Engineer: The target is a carrier domain-containing protein from Micrococcales.

Target sequence: MTATTRPPVPTREQALADLVDVLGVGGSAAHEIGLDDDLTDHGLDSVRLMALLERWRAAGWPVEFAQVAVEPTLRGALRALGVPTP

Starting minibinder: SRIDEFLDIIEERTEEAEREGKYSPSMHLSVDALFHIVETSELSKEQLERILELAKRLLKIIKEYDPEGYKENEERYDRKMEEVKEALKNA

The predicted pose of the binder on its target:
Amino acid sequence: MTATTRPPVPTREQALADLVDVLGVGGSAAHEIGLDDDLTDHGLDSVRLMALLERWRAAGWPVEFAQVAVEPTLRGALRALGVPTP
Amino acid sequence: SRIDEFLDIIEERTEEAEREGKYSPSMHLSVDALFHIVETSELSKEQLERILELAKRLLKIIKEYDPEGYKENEERYDRKMEEVKEALKNA
């Protein structure tokens, strides 16, 4: 067993905070991102997506670029992370 | 396969755009997903041919509906397309 302190699955709130940070939209804007909003309307591009996924991979939550790119929504990102979604 | 599932999704969205004139900035992400798959996966010749075709279709749509975004990415898109063609040649 490696000496790590990572959580087994991020919370929705942790994933959203990471997404908001990468998008650069400020914390108050996090409350305005709907589950099915197209994240490219909120500034997501390939560079920001790669940065987000590298952050999640380093935290122990590996996600393939294509998993999010084909459904670039909060719902799609949460599904790729294994976080339950409605 | 997992890769084929991604290609199926991208193809459906491409067909919708071609048929109904629906465009979304997320089509840039779809193109980059195709390129990333080529860079990170072992692919059959058939999968590479499918990717090349889809990338061409998506880039045509992007050029039509988002010419400024296309121009901003043109050098990168041209380079990545050549990489796909080279991978196909060697498949």

Analyst: Every structure and effect here is computed rather than measured, with each outcome judged from a predicted interface.

Engineer: I only have budget for variants that improve binding. Does F6->Y with A33->E in the binder qualify?

Analyst: It doesn't; predicted binding falls sharply. In the parent, binder F6 in helix 1 rests on target A66 and Q67, and binder A33 in helix 2 meets target F65 and A66. The variant has no reliable placement. Burying a charge at 33 may be costly, but the mutations aren't separated.

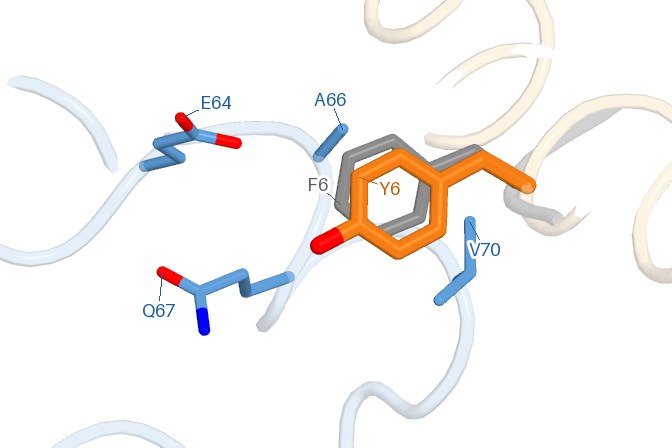
F6->Y overlaid on the parent's pose near target E64, A66, Q67 and V70, with the old side chain gray, the new orange and target residues blue. Only one of the repeated predictions is pictured each time, with dashes for its possible hydrogen bonds; a bond that most other predictions lack is treated as absent in the text.

Engineer: Evaluate the effect of P25->G with S30->A on affinity.

Analyst: Predicted affinity increases, and this becomes the parent. Both sit in helix 2. Binder G25 grazes target T40 as the proline does, while A30 gains a faint touch on target A69. Binder S26 also gains a backbone hydrogen bond to T40. Perhaps removing proline lets the helix start adjust, though either mutation could be responsible.

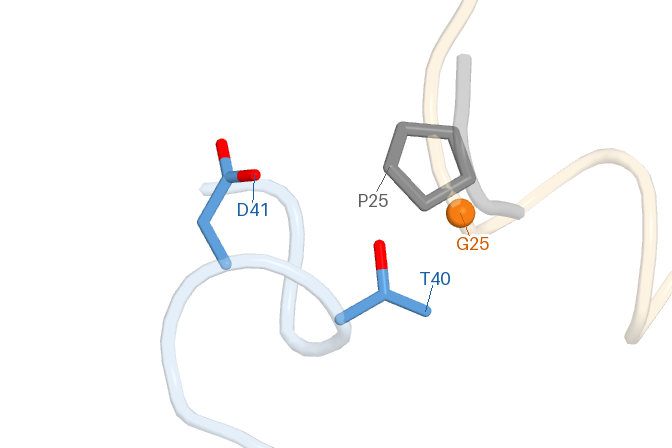
P25->G beside target T40 and D41.

Engineer: H36->S: good idea or bad idea for binding?

Analyst: Good idea; modelled affinity rises, and S36 is kept. The binder's histidine in helix 2 lies against target M50 and F65, whereas serine meets only F65. Since the design improves while losing a contact, the ring may be crowding this spot.

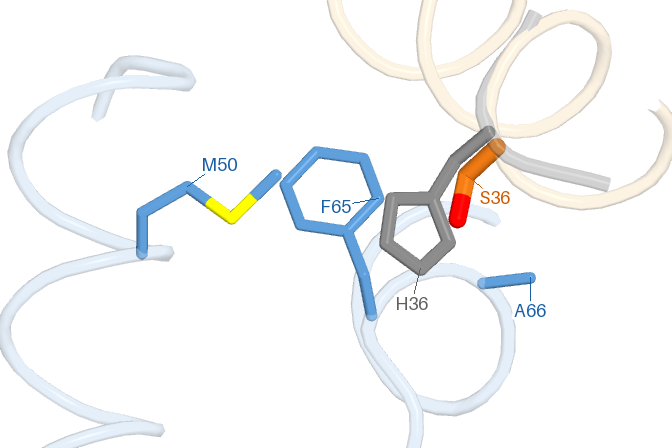
H36->S with target M50, F65 and A66.

Engineer: Is F6->Y with L29->F tolerated without loss of affinity?

Analyst: No, much of the predicted affinity is lost. Binder F6 covers target A66, Q67 and V70, while L29 in helix 2 nestles among target T40, D45, S46, A69 and P72. The variant finds no convincing fit. A rigid ring may not suit the leucine's niche, but the tyrosine is also suspect.

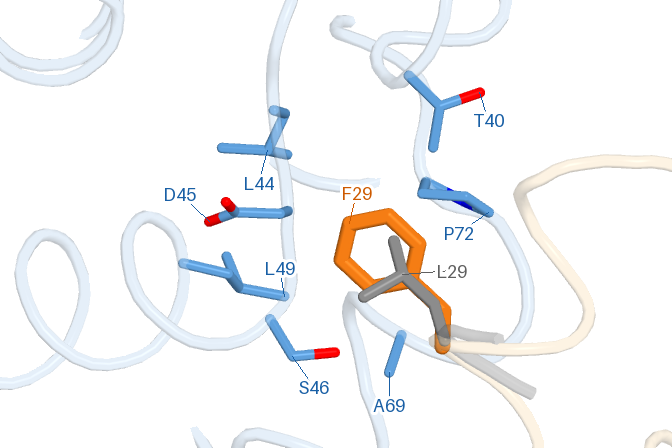
L29->F among target T40, D45, S46, A69 and P72.

Engineer: Does S26->D with D32->Q reduce binding?

Analyst: Yes, greatly in the prediction, leaving the binding mode uncertain. On the parent's helix 2, S26 makes the backbone bond to target T40 and touches P72, while binder D32 hydrogen-bonds to target S46 and leans on F65. An aspartate at 26 might repel target D38, and the longer glutamine might miss S46.

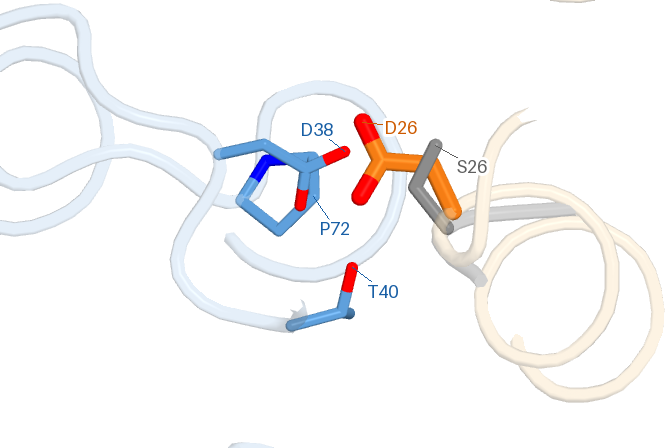
S26->D overlaid on the parent's pose, near target D38, T40 and P72.

Engineer: Does combining I9->P, L29->V, A33->L and S36->A earn a place in my budget?

Analyst: It doesn't; computed binding drops steeply, with no trustworthy docking. The parent's I9 touches target V70, and its L29, A33 and S36 meet target A69, A66 and F65 respectively. Proline could disrupt helix 1, valine could underfill the niche, and leucine could crowd A66.

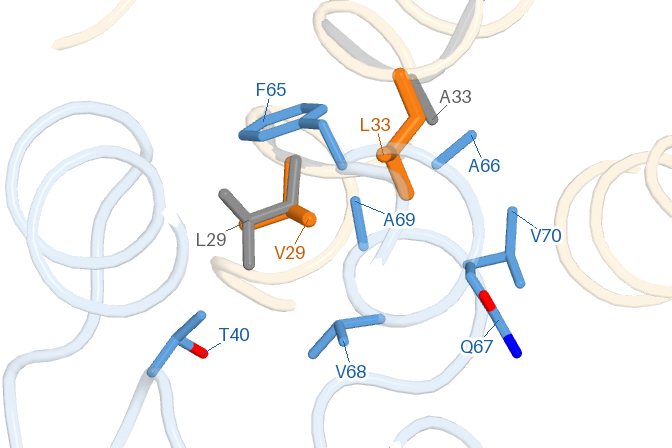
L29->V and A33->L overlaid on the parent's pose, near target T40, F65, A66, A69 and V70.

Engineer: Evaluate R2->V, F6->D, I9->R and L29->M together.

Analyst: Predicted affinity decreases greatly. On binder helix 1, V2 loses the arginine's salt bridge to target E64 and hydrogen bond to Q67, and D6 keeps only target V70 of the ring's partners. Binder R9 retains V70 and pairs with target E71, but approaches the target's positive R79. Binder M29 trades target S46 for L44 and L49, and binder A33 gains target A69. Charges on a nonpolar patch plausibly outweigh the new contacts.

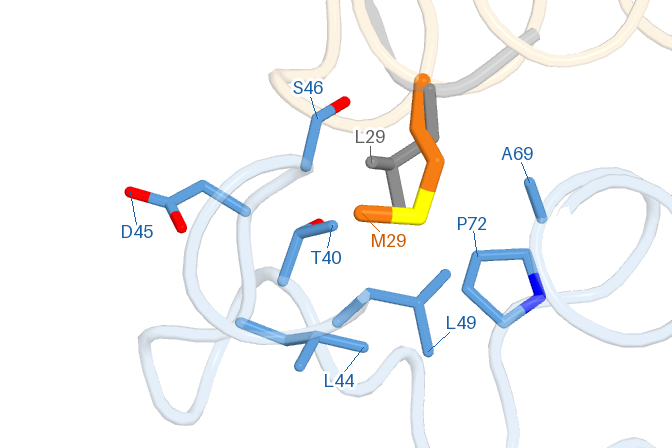
L29->M among target T40, L44, D45, S46, L49, A69 and P72.

Engineer: I9->L, R13->E, L29->Y and I37->T: good idea or bad?

Analyst: Bad idea; expected binding plunges, and no clear arrangement emerges. In the parent, I9 touches target V70, R13 in helix 1 hydrogen-bonds to V70's backbone, and I37 in helix 2 covers target A66. Glutamate cannot donate that bond, threonine offers less nonpolar surface, and tyrosine may overfill the leucine's niche.

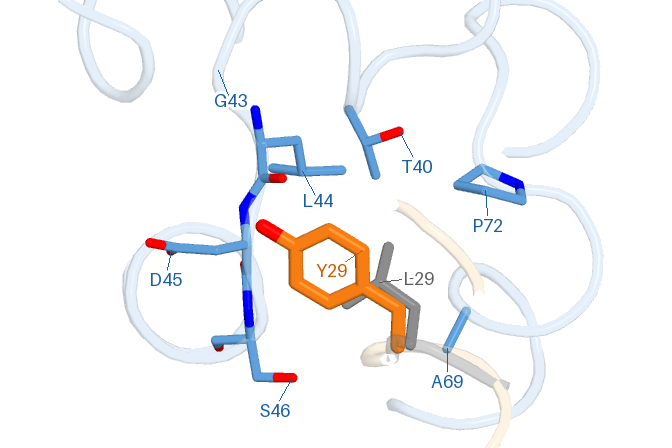
L29->Y overlaid on the parent's pose, near target T40, D45, S46, A69 and P72.

Engineer: Are F6->L, R13->K, H28->P and F35->W tolerated together?

Analyst: Yes, and predicted affinity even improves, so all four join the parent. Binder L6 keeps target A66 and V70 but drops Q67. Binder K13 gives up the backbone bond and only brushes target V70 and P72. Positions 28 and 35 in helix 2 make no lasting contact before or after. Binder S26 also loses target P72, and L29 loses target D45. The contacts don't explain this gain.

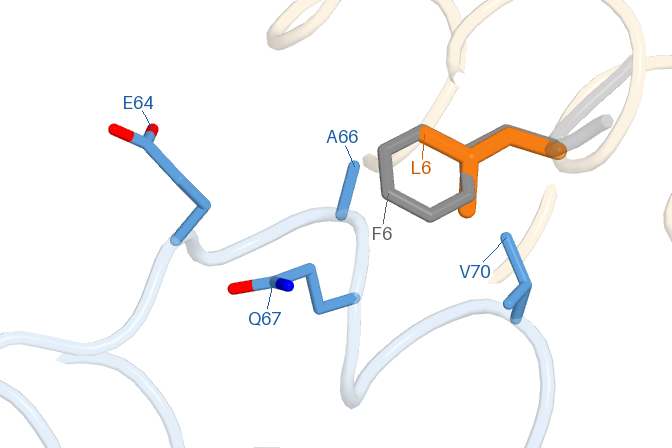
F6->L with target E64, A66, Q67 and V70.

Engineer: Does the set I9->L, S26->K, L29->I and S36->I reduce binding?

Analyst: Yes, modelled binding is far weaker. Binder K26 lies against target D38 and P72 but loses the T40 bond. Binder I29 keeps target A69 while swapping S46 and P72 for L44, D45 and F65. Binder I36 adds target M50 and A33 adds target F65, yet binder L9 loses target E71 and L6 loses target V70. The binder seems to shift off its preferred seat.

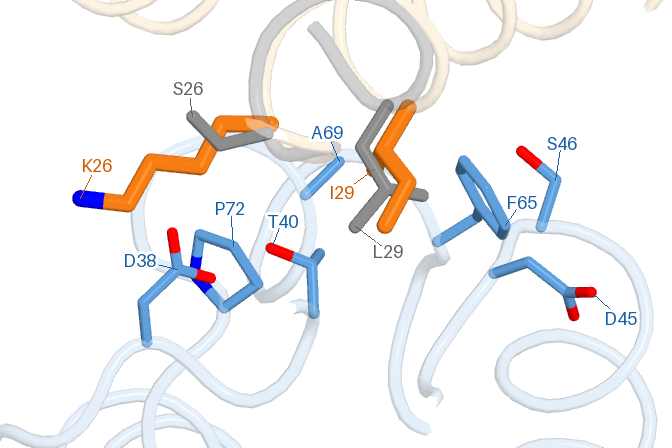
L29->I and S26->K with target D38, T40, D45, S46, F65, A69 and P72.

Engineer: I can only pay for better binding. Does A33->M qualify?

Analyst: It doesn't; predicted binding goes far down, with no dependable placement. Binder A33 sits against target A66. This lone mutation suggests that helix 2 approaches too closely there to accommodate a long side chain, even a nonpolar one.

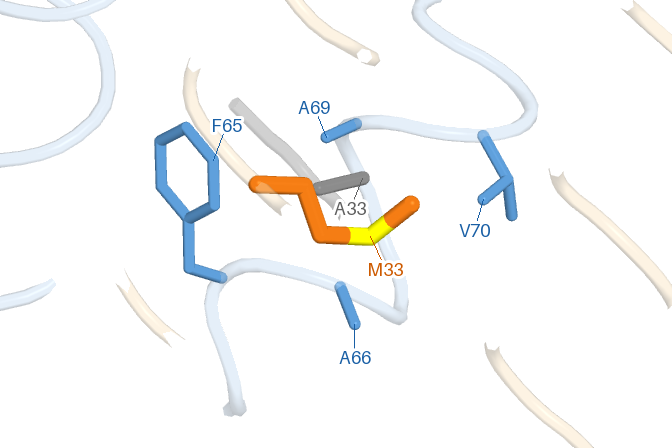
A33->M with target F65, A66, A69 and V70.

Engineer: Evaluate I9->T, L29->A, D32->G and A33->N as a set.

Analyst: Computed affinity decreases sharply, and the complex is poorly defined. The parent's I9 meets target V70 and E71, and its L29 meets target S46, A69 and P72, so shrinking both probably sacrifices packing. Glycine removes the side chain that bonds to S46, and asparagine adds polar bulk against target A66.

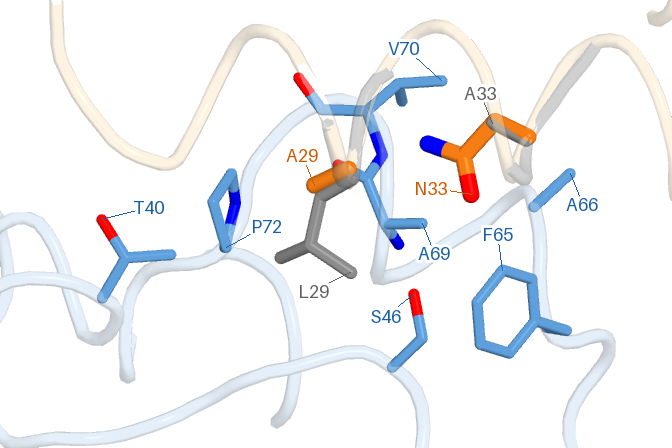
L29->A and A33->N overlaid on the parent's pose, near target S46, F65, A66, A69 and P72.

Engineer: E15->D with K89->R: good idea or bad?

Analyst: Neither, really. Predicted binding holds about steady, and the parent stays. These binder positions, in helices 1 and 4, keep their charges and have no stable target contact either way.

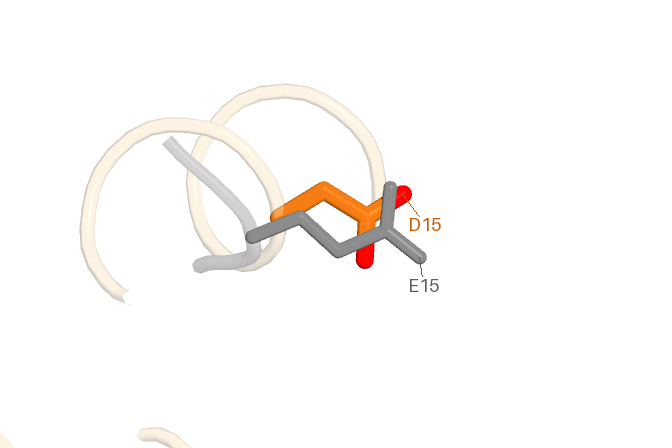
E15->D, with no target residue near enough to draw.

Engineer: Is L29->K with S36->E tolerated?

Analyst: No, a large loss of affinity is predicted, with no settled binding mode. Binder L29 fits against target S46, A69 and P72, and S36 against target F65. Both mutations bring charge to largely nonpolar surfaces, where shedding water is probably expensive.

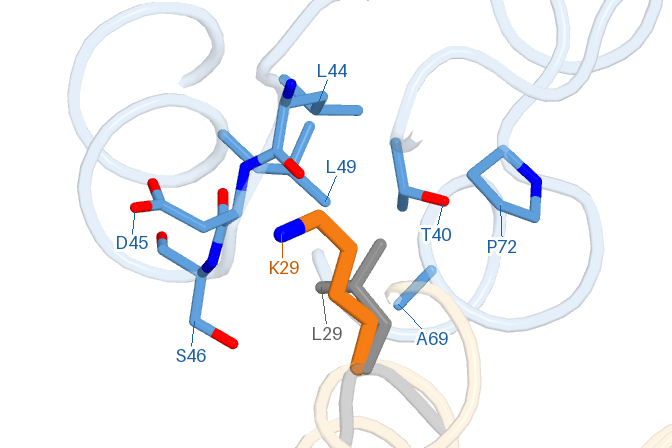
L29->K overlaid on the parent's pose, near target D45, S46, A69 and P72.

Engineer: Does Y65->H with K89->R reduce binding?

Analyst: No, modelled binding roughly holds, and the parent is retained. Binder position 65 in helix 3, like 89, doesn't consistently reach the target with either side chain.

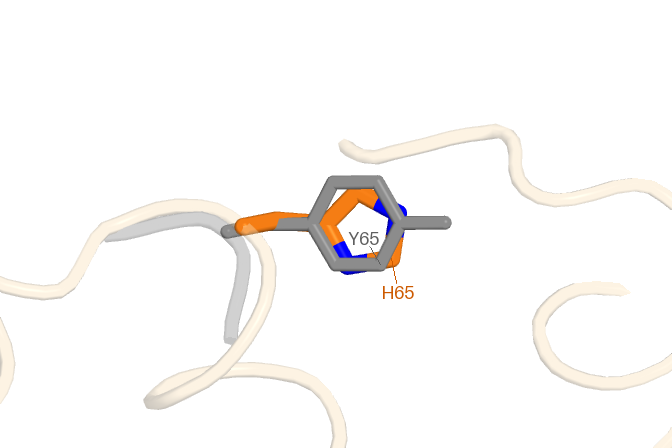
Binder Y65->H, with no target residue near enough to draw.

Engineer: Do L6->M, L48->V, E64->K and K89->R together qualify for my budget?

Analyst: They don't; predicted binding is essentially flat, so none is kept. Binder M6 covers target A66 and V70 as leucine does, consistent with their similar size and nonpolar character. Binder positions 48 and 64 in helix 3, along with 89, remain without steady contacts.

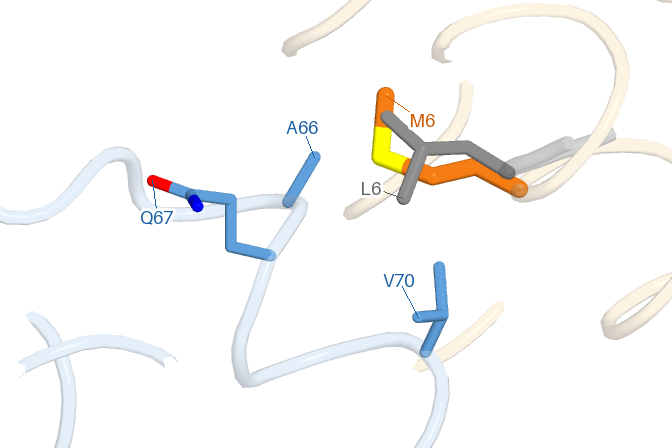
L6->M with target A66, Q67 and V70.

Engineer: Evaluate the effect of G25->H, L29->V, A33->Y and S36->A.

Analyst: Expected affinity decreases greatly, and the binder can't be placed with confidence. The parent's G25 skims target T40, L29 fills its niche, A33 meets target A66, and S36 meets target F65. Tyrosine at 33 fits the crowding suggested by methionine, though the other mutations may contribute.

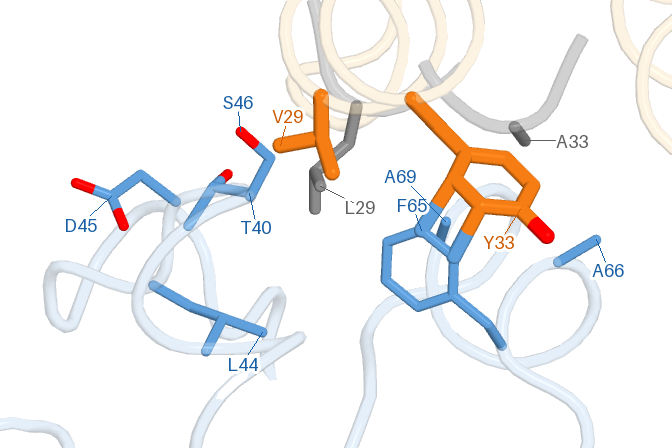
L29->V and A33->Y with target T40, S46, F65, A66 and A69.

Engineer: I10->A, K13->M, G25->L and D32->T: good idea or bad?

Analyst: Bad idea; predicted binding drops heavily, with no credible docking. Binder I10 in helix 1 rests on target V70, and D32 engages target S46 and F65, while binder K13 and G25 make only glancing contacts. Alanine may uncover V70 and threonine may lose the S46 bond, but neither effect is isolated.

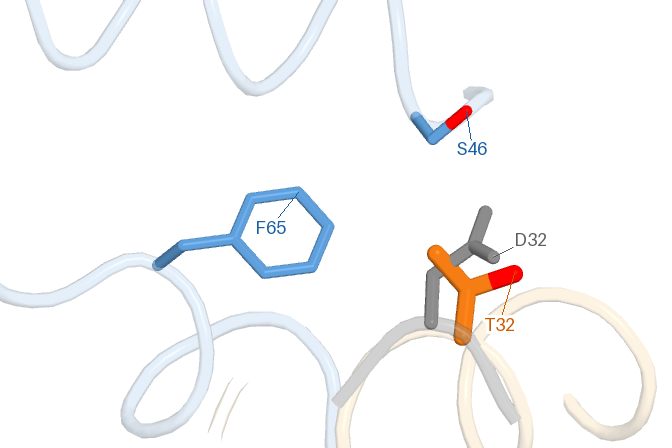
D32->T with target S46 and F65.

Engineer: Which design is best overall?

Analyst: The parent carrying F6->L, R13->K, P25->G, H28->P, S30->A, F35->W and H36->S. It is predicted to bind far better than the start, with a confidently modelled interface.

Final sequence: SRIDELLDIIEEKTEEAEREGKYSGSMPLAVDALWSIVETSELSKEQLERILELAKRLLKIIKEYDPEGYKENEERYDRKMEEVKEALKNA

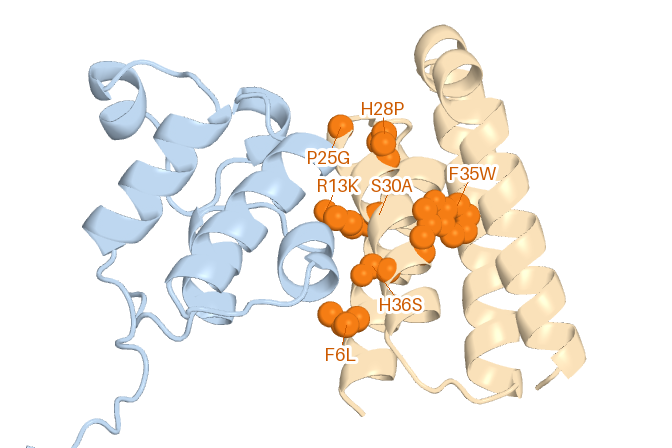
The final complex, with the target pale blue, the binder pale orange and side chains that differ from the start as orange spheres.

Engineer: What does this target want from a binder?

Analyst: The predictions favor two helices fitted closely over a mostly nonpolar patch. On binder helix 1, that means leucine or methionine at 6 and isoleucines at 9 and 10, around target V70. On helix 2, it means L29 against target S46, A69 and P72, tiny A33 and nonpolar I37 against target A66, and a small serine at 36 beside target F65. Hydrogen bonds border the patch: binder loop residue S24 to target D38, binder S26 to target T40 through a backbone bond, and binder D32 to target S46.

They disfavor bulk at 33, and apparently charge on the patch or loss of the T40 and S46 bonds. Every variant replacing L29 fares far worse, though always alongside other mutations; only positions 33 and 36 are tested alone. Variants confined to positions away from the interface make little difference, and extra contacts alone don't ensure better predicted binding.